# Designing a minibinder against a LigA subunit domain

A tryptophan at the end of a helix is the landmark of this site, with a proline and an arginine-rich tail following close behind it. The target is the extradiol ring-cleavage dioxygenase LigAB LigA subunit domain-containing protein from a Chloroflexota bacterium, possibly just one domain of it. All structures and binding effects here were computed, and none was measured.

Target sequence: MSMQAMMAVLDRAAKDYRFNWQMIERPDDVLAQYDLTSEERSALIAGDRDSLTVVGLDERISAWVPWRRGR

Starting binder, 92 residues: DLNYEVGRWLVPLTEDTGLLVSHVRDKNGNDTFYFKVMQNADAPPLSPKVLKRIEEAKKEVQKIAEESVKKSGEITEESLEKMAEIMRKALQ

This is the structural model for those sequences.
Amino acid sequence: MSMQAMMAVLDRAAKDYRFNWQMIERPDDVLAQYDLTSEERSALIAGDRDSLTVVGLDERISAWVPWRRGR
Amino acid sequence: DLNYEVGRWLVPLTEDTGLLVSHVRDKNGNDTFYFKVMQNADAPPLSPKVLKRIEEAKKEVQKIAEESVKKSGEITEESLEKMAEIMRKALQ
Repeated sequence: MSMQAMMAVLDRAAKDYRFNWQMIERPDDVLAQYDLTSEERSALIAGDRDSLTVVGLDERISAWVPWRRGR
Repeated sequence: DLNYEVGRWLVPLTEDTGLLVSHVRDKNGNDTFYFKVMQNADAPPLSPKVLKRIEEAKKEVQKIAEESVKKSGEITEESLEKMAEIMRKALQ
């Protein structure tokens, strides 16, 4: 359920350039379409490895989240 | 932690495509770069010829990333722009 929703977000991000820009610009609006907990939503918006690992994503998957901006 | 992300960028190529650039560094200081051309979900598939040009272009883009890190310690905005121009040619 929640894990399925998180994987759906990541799968969409891997396939859709526009989706990635929407996540960068309006993450709350995009993620409202998915059945996510508050913790999962915050982790996806942050997009860093540690945040995603806390909500149960594999470390290897979380390192490759496309919308997280570089420093 | 074994690896960490040094940086990640989504660089516009055309109105409907972008270049995802990722820079990862392992605990030994080795740099790895990843490049992916992304399309909008409703875009027609890229032809095999275009895909082949993209793979060839990734070799040049890789060298630019390596040179940027060697000179500046990081991928710079100037380097990202050079990568984008190379990739735009591959898309034509």

The tryptophan was target W64, and the starting binder lay against it with R8, L20 and Y34. A second patch, around target Y17, R18 and W21, met binder L10, P12 and residues 38 to 42. Each trial made mutations in the binder and was compared with the baseline, the best design up to that point.

## The strands facing target W64 and Y17

Trial 1 made L20->I + M38->A. Binder L20 had packed against target W64 and P66, and M38 against target A14 and Y17. Computed binding went down, and the variant had no reliable placement on the target. Branching one side chain and shortening the other may have loosened both hydrophobic patches.

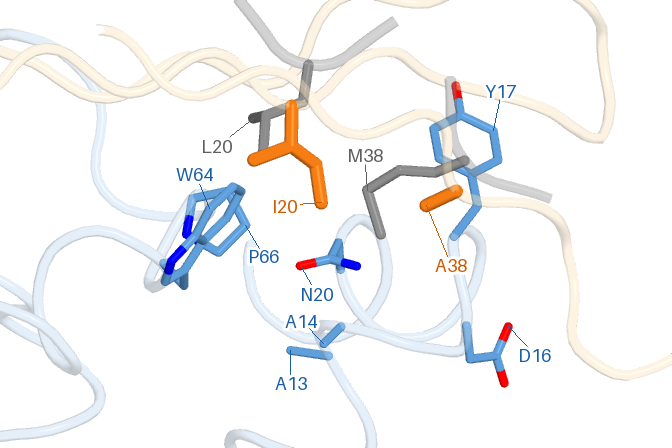
L20->I + M38->A near target Y17, W64 and P66, with old side chains in gray, new ones in orange and target residues in blue. Here and below, any dashes link polar atoms that lie close in one sampled model; the description keeps to bonds found in a majority of the models.

Trial 2 combined R8->H + M38->E. Binder R8 had hydrogen-bonded to the backbone of target A63, V65 and G70 and lain along W64 to P66 and the like-charged R68. The variant was predicted to bind more weakly. Its position was too uncertain to assign contacts, but glutamate was plausibly a poor substitute for methionine beside target A14 and Y17.

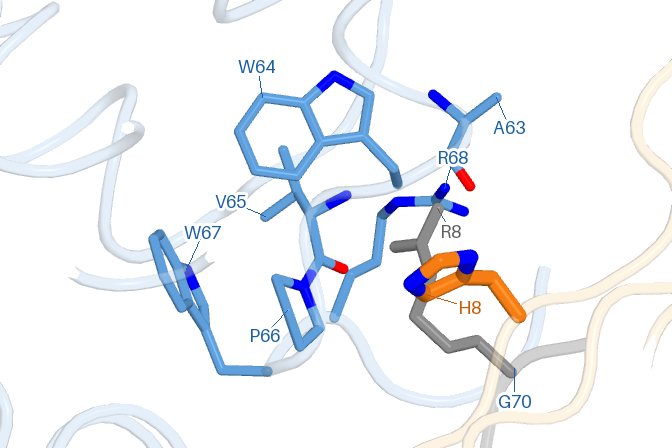
R8->H with target A63, W64, V65, P66 and R68.

Trial 3 made R8->N + W9->Y + K36->P. Besides the R8 contacts just described, binder K36 had hydrogen-bonded to the backbone of target A14, while W9 had no consistent partner. Computed binding rose sharply, and this became the baseline.

Binder N8 hydrogen-bonded to the backbone of target S62 and V65 and kept the main-chain bond with G70. Y9 packed on target G70 and P36 on target W64, and binder V6 gained contacts with target S62, A63 and R68. Asparagine probably helped by satisfying backbone groups without putting a positive charge beside target R68, though the credit could not be divided among the mutations.

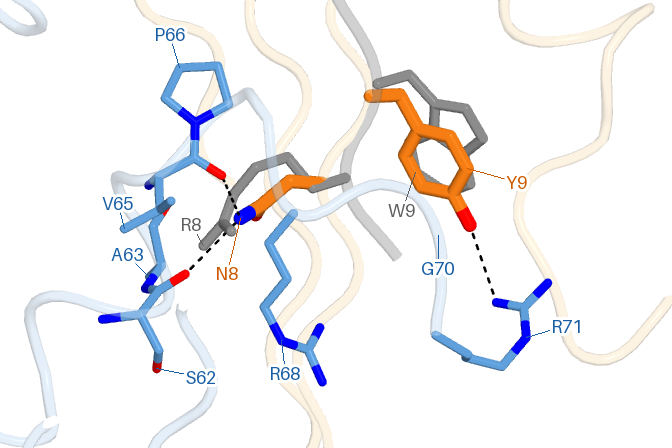
R8->N + W9->Y with target S62, V65, R68 and G70.

## The loop at target R18 and the neighboring strands

Trial 4 tested N40->R alone. Binder N40 had packed on target R18 and hydrogen-bonded to its backbone. Predicted binding fell steeply, leaving no dependable pose. Arginine likely could not reproduce the short amide's bond, and it brought positive charge toward another arginine.

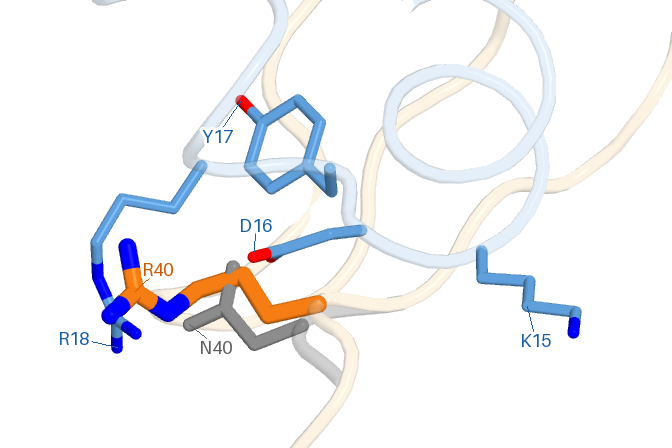
N40->R laid onto the earlier pose, beside target D16, Y17 and R18.

In trial 5, the mutations were T14->I + T17->L + V24->Y. Both binder threonines had only grazed target Y17, and V24 had grazed target A63. The design was predicted to bind much more weakly. No clear complex emerged, and the faint original contacts did not reveal which mutation was responsible.

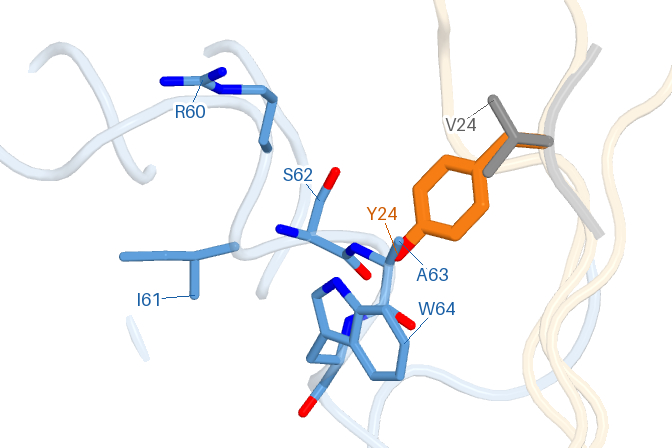
V24->Y laid onto the earlier pose, near target R60, A63 and W64.

## The first strand and the target's tail

Trial 6 made G7->S, at a binder glycine that had lightly brushed target R68, G70 and R71. Computed binding went up, and the serine was carried forward.

S7 packed on target G70. Binder L2 gained contact with target E59, binder E5 formed a salt bridge with target R71, and N8 exchanged its backbone partner S62 for A63. Binder V6 lost its packing on target S62 and its bond to R68. Serine favors a strand more than glycine does, so it may have steadied this segment against the tail.

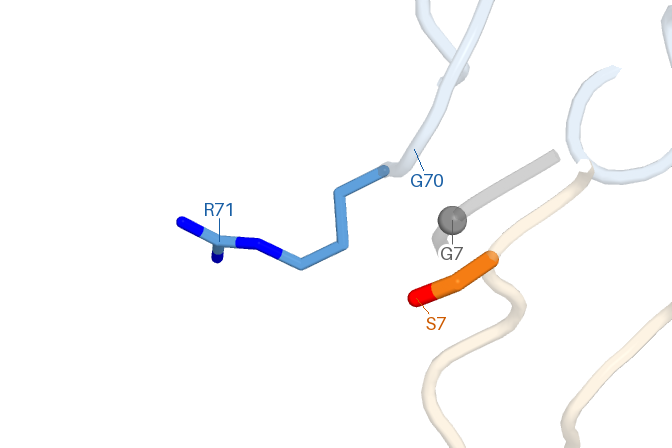
G7->S next to target G70 and R71.

Trial 7 paired Y9->N + G18->M. Binder Y9 had rested on target R69 and G70, whereas G18 had scarcely reached target Y17. A large drop in computed binding followed, with no settled pose. Losing the ring could have weakened the hold on the tail, or methionine could have crowded a position suited to glycine.

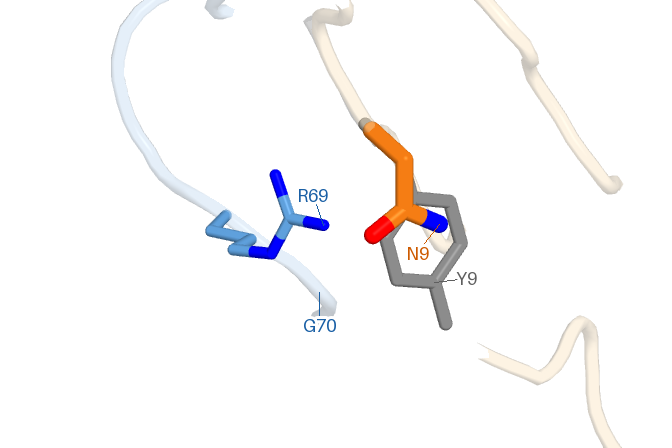
Y9->N laid onto the earlier pose, with target R69 and G70.

## The edge near target Y17

Trial 8 made T17->I + K49->E. Binder T17 had made only glancing contact with target Y17, and K49, in the binder's first helix, had no steady contact. This variant was predicted to bind more tightly and became the baseline.

I17 still only grazed target Y17, and E49 had no lasting partner. The salt bridge to target R18, however, passed from binder D42 to binder D16. Isoleucine keeps threonine's strand-friendly branching, and added negative charge might suit an arginine-rich site, but the direct contacts did not explain the gain.

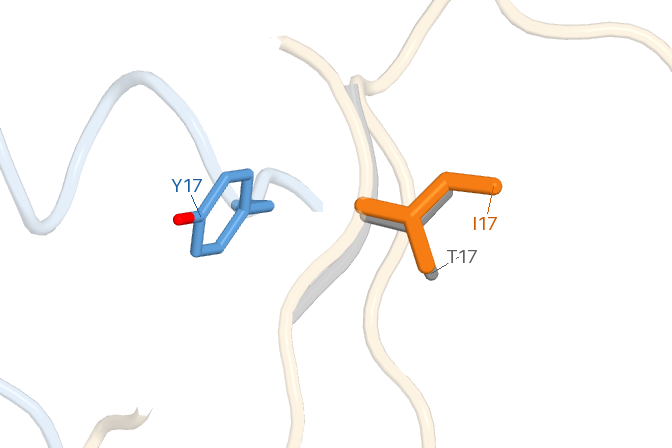
T17->I beside target Y17.

## Target residues from E59 to the tail

Trial 9 introduced N8->A + E77->N. Binder N8 had hydrogen-bonded to the backbone of target A63 and G70, and binder E77 had formed a salt bridge with target R69. Computed binding dropped heavily. The complex could not be placed with confidence, perhaps because an amide and a charge pair holding the same region were removed together.

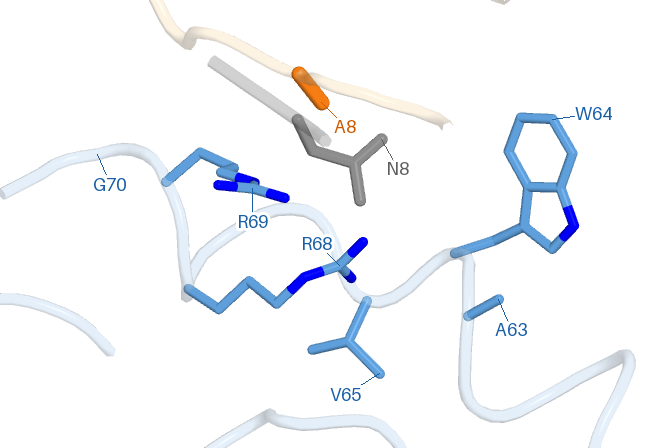
N8->A with target A63, V65, R69 and G70.

Trial 10 made L2->P + V6->I + S47->D. Binder L2 had packed on target R49, E59 and R60, with a main-chain bond to E59. V6 had lain against target A63 and W64, and S47 had no stable contact. The result was much weaker predicted binding.

P2 was left with only a faint touch on target E59, while I6 kept valine's partners and D47 found none. Binder E5 came off target R71, although N8 gained a bond to the target V65 backbone. Proline was the likeliest cause, since it lacks both leucine's reach and a backbone NH.

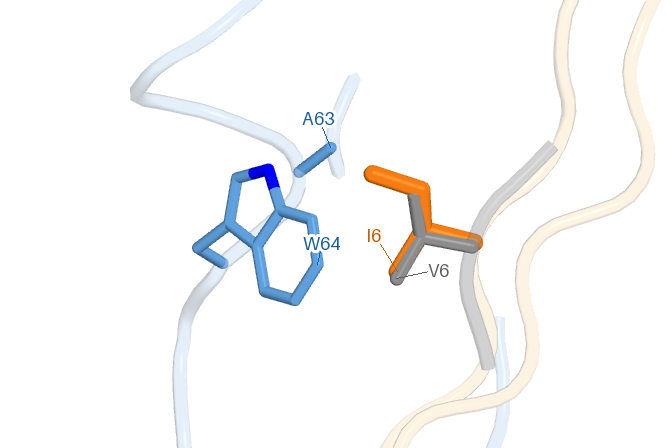
V6->I against target A63 and W64.

Trial 11 changed only N8->H, replacing the binder asparagine bonded to the backbone of target A63 and G70. Computed binding went down by a wide margin. H8 still bonded to target A63 and now packed on W64 and P66, but the main-chain bond with G70 disappeared, as did binder E5's packing on target R71. The ring apparently pushed the tail away from the strand, and the extra packing did not compensate.

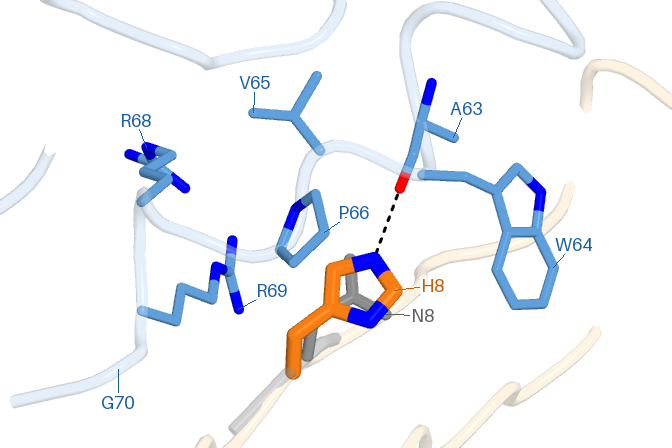
N8->H among target A63, W64, P66 and G70.

## The patch around target Y17 and W21

Trial 12 tried L10->W, where the binder leucine had nestled against target Y17, N20 and W21. The variant was predicted to bind far more weakly.

W10 kept those partners, reached target I24 and hydrogen-bonded to the target P66 backbone. Binder D42 also regained its salt bridge with target R18. Yet binder L2 lost its bond to target E59, E5 left target R71, and N8 switched from target A63 to V65. The bulky indole seemed to gain local contacts by shifting the rest of the strand.

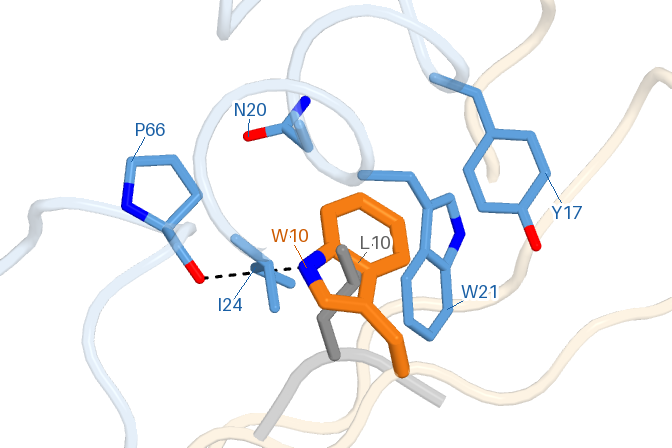
L10->W with target Y17, N20, W21, I24 and P66.

Trial 13 made I17->F at a binder position that only skimmed target Y17. Computed binding fell a long way, and no trustworthy pose remained. Such a slight contact could not account for this, though the ring may have disturbed the shape of the binder's second strand.

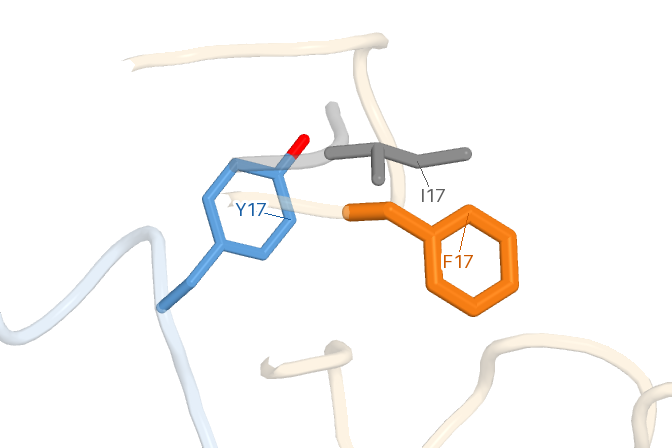
I17->F beside target Y17.

Trial 14 combined G18->Q + A41->D. Binder G18 had been at the fringe of target Y17, while A41 had packed on target D16 and bonded to it through the main chain. Predicted binding was greatly reduced, with the pose unresolved. Aspartate facing aspartate could have been repulsive, and glutamine, like methionine earlier, may not have fitted in place of G18.

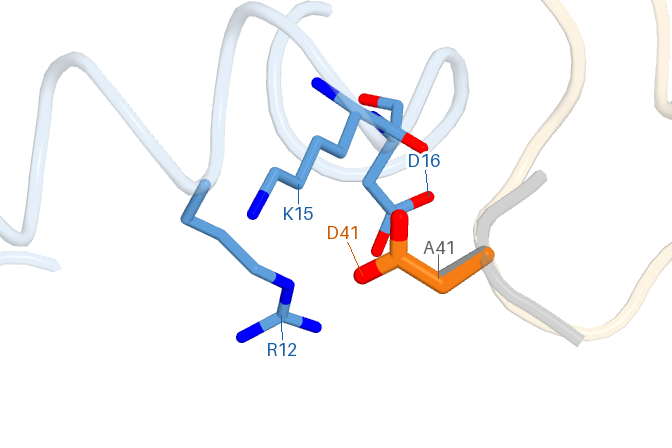
A41->D laid onto the earlier pose, near target R12, K15 and D16.

## Along the length of the first strand

Trial 15 made L2->S + E15->L. Binder L2 had covered target R49, E59 and R60, and E15 had just brushed target Y17. Computed binding declined steeply, and the binder had no well-defined position. As with proline, serine probably offered too little surface for those long target side chains, although E15->L may have contributed.

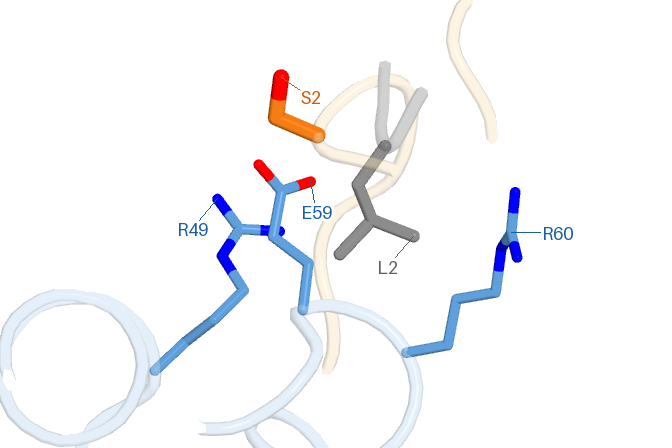
L2->S laid onto the earlier pose, with target R49, E59 and R60.

Trial 16 brought in N8->W + L10->Y + L20->F. Binder N8 had bonded to target A63 and G70, L10 had packed on target Y17, N20 and W21, and L20 on target P66. The design was predicted to bind much more weakly.

It also adopted a different pose. W8 lay on target M7, L57, D58 and I61 and bonded to the G56 backbone. Y10 met target R60 and W64, and F20 met those residues along with D58 and I61. The rings were presumably too large for the original arrangement.

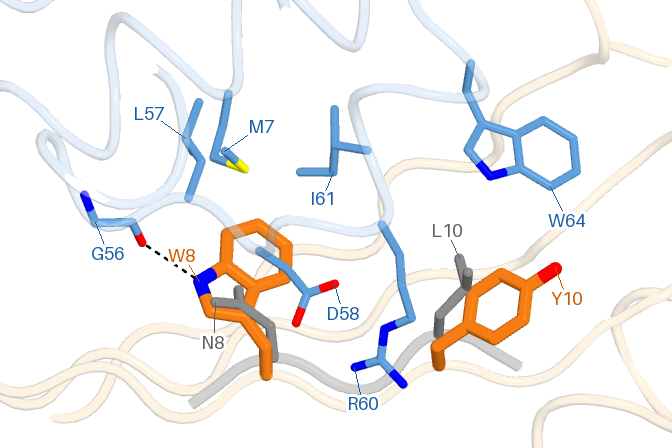
N8->W + L10->Y, with the old binder laid onto the new pose, near target M7, L57, R60, I61 and W64.

Trial 17 made D1->K + Y9->W + L10->Y. Binder D1 had hardly touched target E59, Y9 had lain on target R69 and G70, and L10 had occupied the target Y17 and W21 patch. Computed binding sank markedly, with no credible pose. An oversized residue at position 10 would fit the earlier results, but the other mutations could not be excluded.

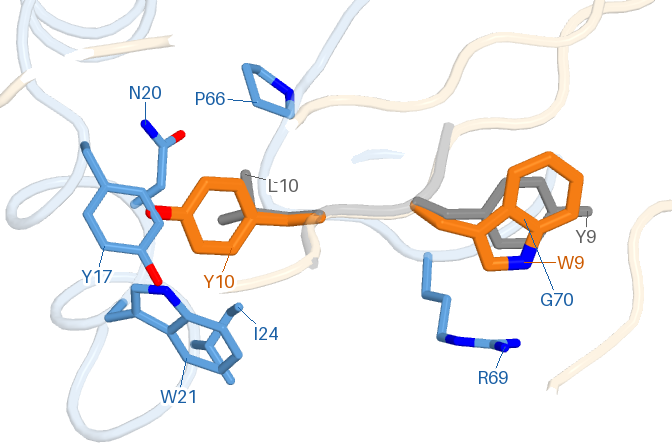
L10->Y + Y9->W laid onto the earlier pose, with target Y17, W21, R69 and G70.

Trial 18 tested Y4->V + N8->W + Q39->E. Binder Y4 and Q39 had made main-chain bonds to target R49 and Y17, respectively, and N8 had bonded to target A63 and G70. This combination was predicted to bind far more weakly and gave no firm placement. Main-chain bonds can survive a side-chain swap, so the bulk of W8 was the leading suspect.

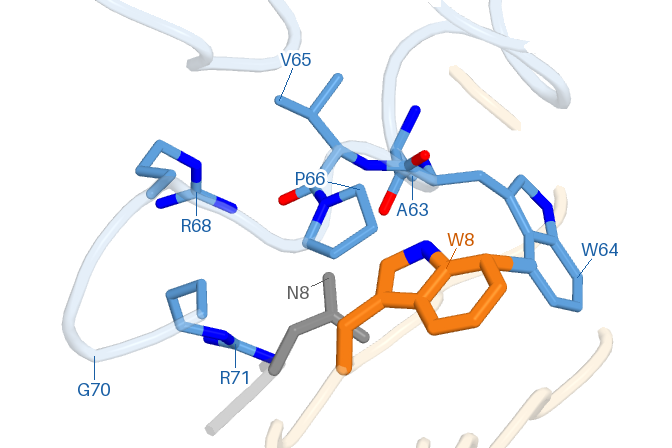
N8->W among target A63, W64, P66 and G70.

## The fourth strand at target Y17

Trial 19 made M38->I, replacing a binder methionine that had packed on target Y17. Computed binding went down sharply. I38 touched target D16 as well as Y17, but binder L10 lost target W21, and the salt bridge to target R18 reverted from binder D16 to D42. Branching near the backbone may have displaced a patch that flexible methionine had accommodated.

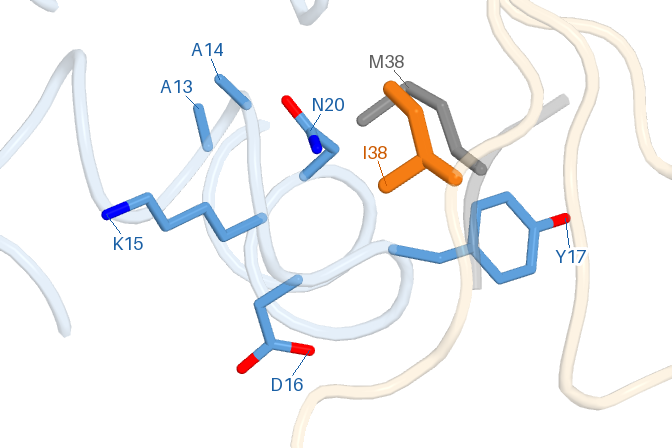
M38->I with target A14, D16, Y17 and N20.

## What the target wants from a binder

The best design came from trial 8 and carried G7->S + R8->N + W9->Y + T17->I + K36->P + K49->E. It was predicted to bind much more tightly than the start, with a confidently modelled interface.

Final binder: DLNYEVSNYLVPLTEDIGLLVSHVRDKNGNDTFYFPVMQNADAPPLSPEVLKRIEEAKKEVQKIAEESVKKSGEITEESLEKMAEIMRKALQ

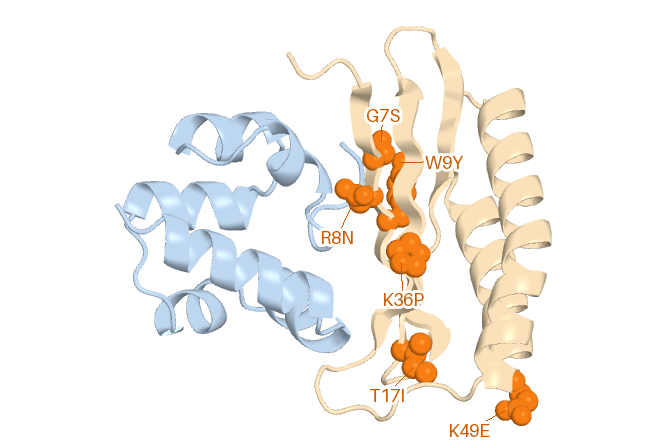
The final complex, with the target in pale blue, the binder in pale orange and side chains that differ from the start as orange spheres.

The predictions favored a first strand lying closely along the target's tail. That meant serine at binder position 7, a compact amide at 8 for backbone hydrogen bonding, and tyrosine at 9 over target R69 and G70. Leucine at 2 covered target R49, E59 and R60, while binder V6, V24 and Y34 surrounded target W64 and L20 rested on target P66.

At the other patch, the models preferred leucine at binder position 10 and unbranched methionine at 38 against target Y17, with binder P12 on target W21. Binder N40 and A41 supplied short-range bonds to target R18 and D16. Acidic binder residues D16 and E77 paired with target R18 and R69.

The predictions argued against rings at binder positions 8, 10 and 17, branching at 38 and arginine at 40. Less certainly, because other mutations came with them, they disfavored shrinking L2, enlarging G18 and placing an acid at 41. Above all, they favored keeping the whole strand seated over adding contacts at any single position.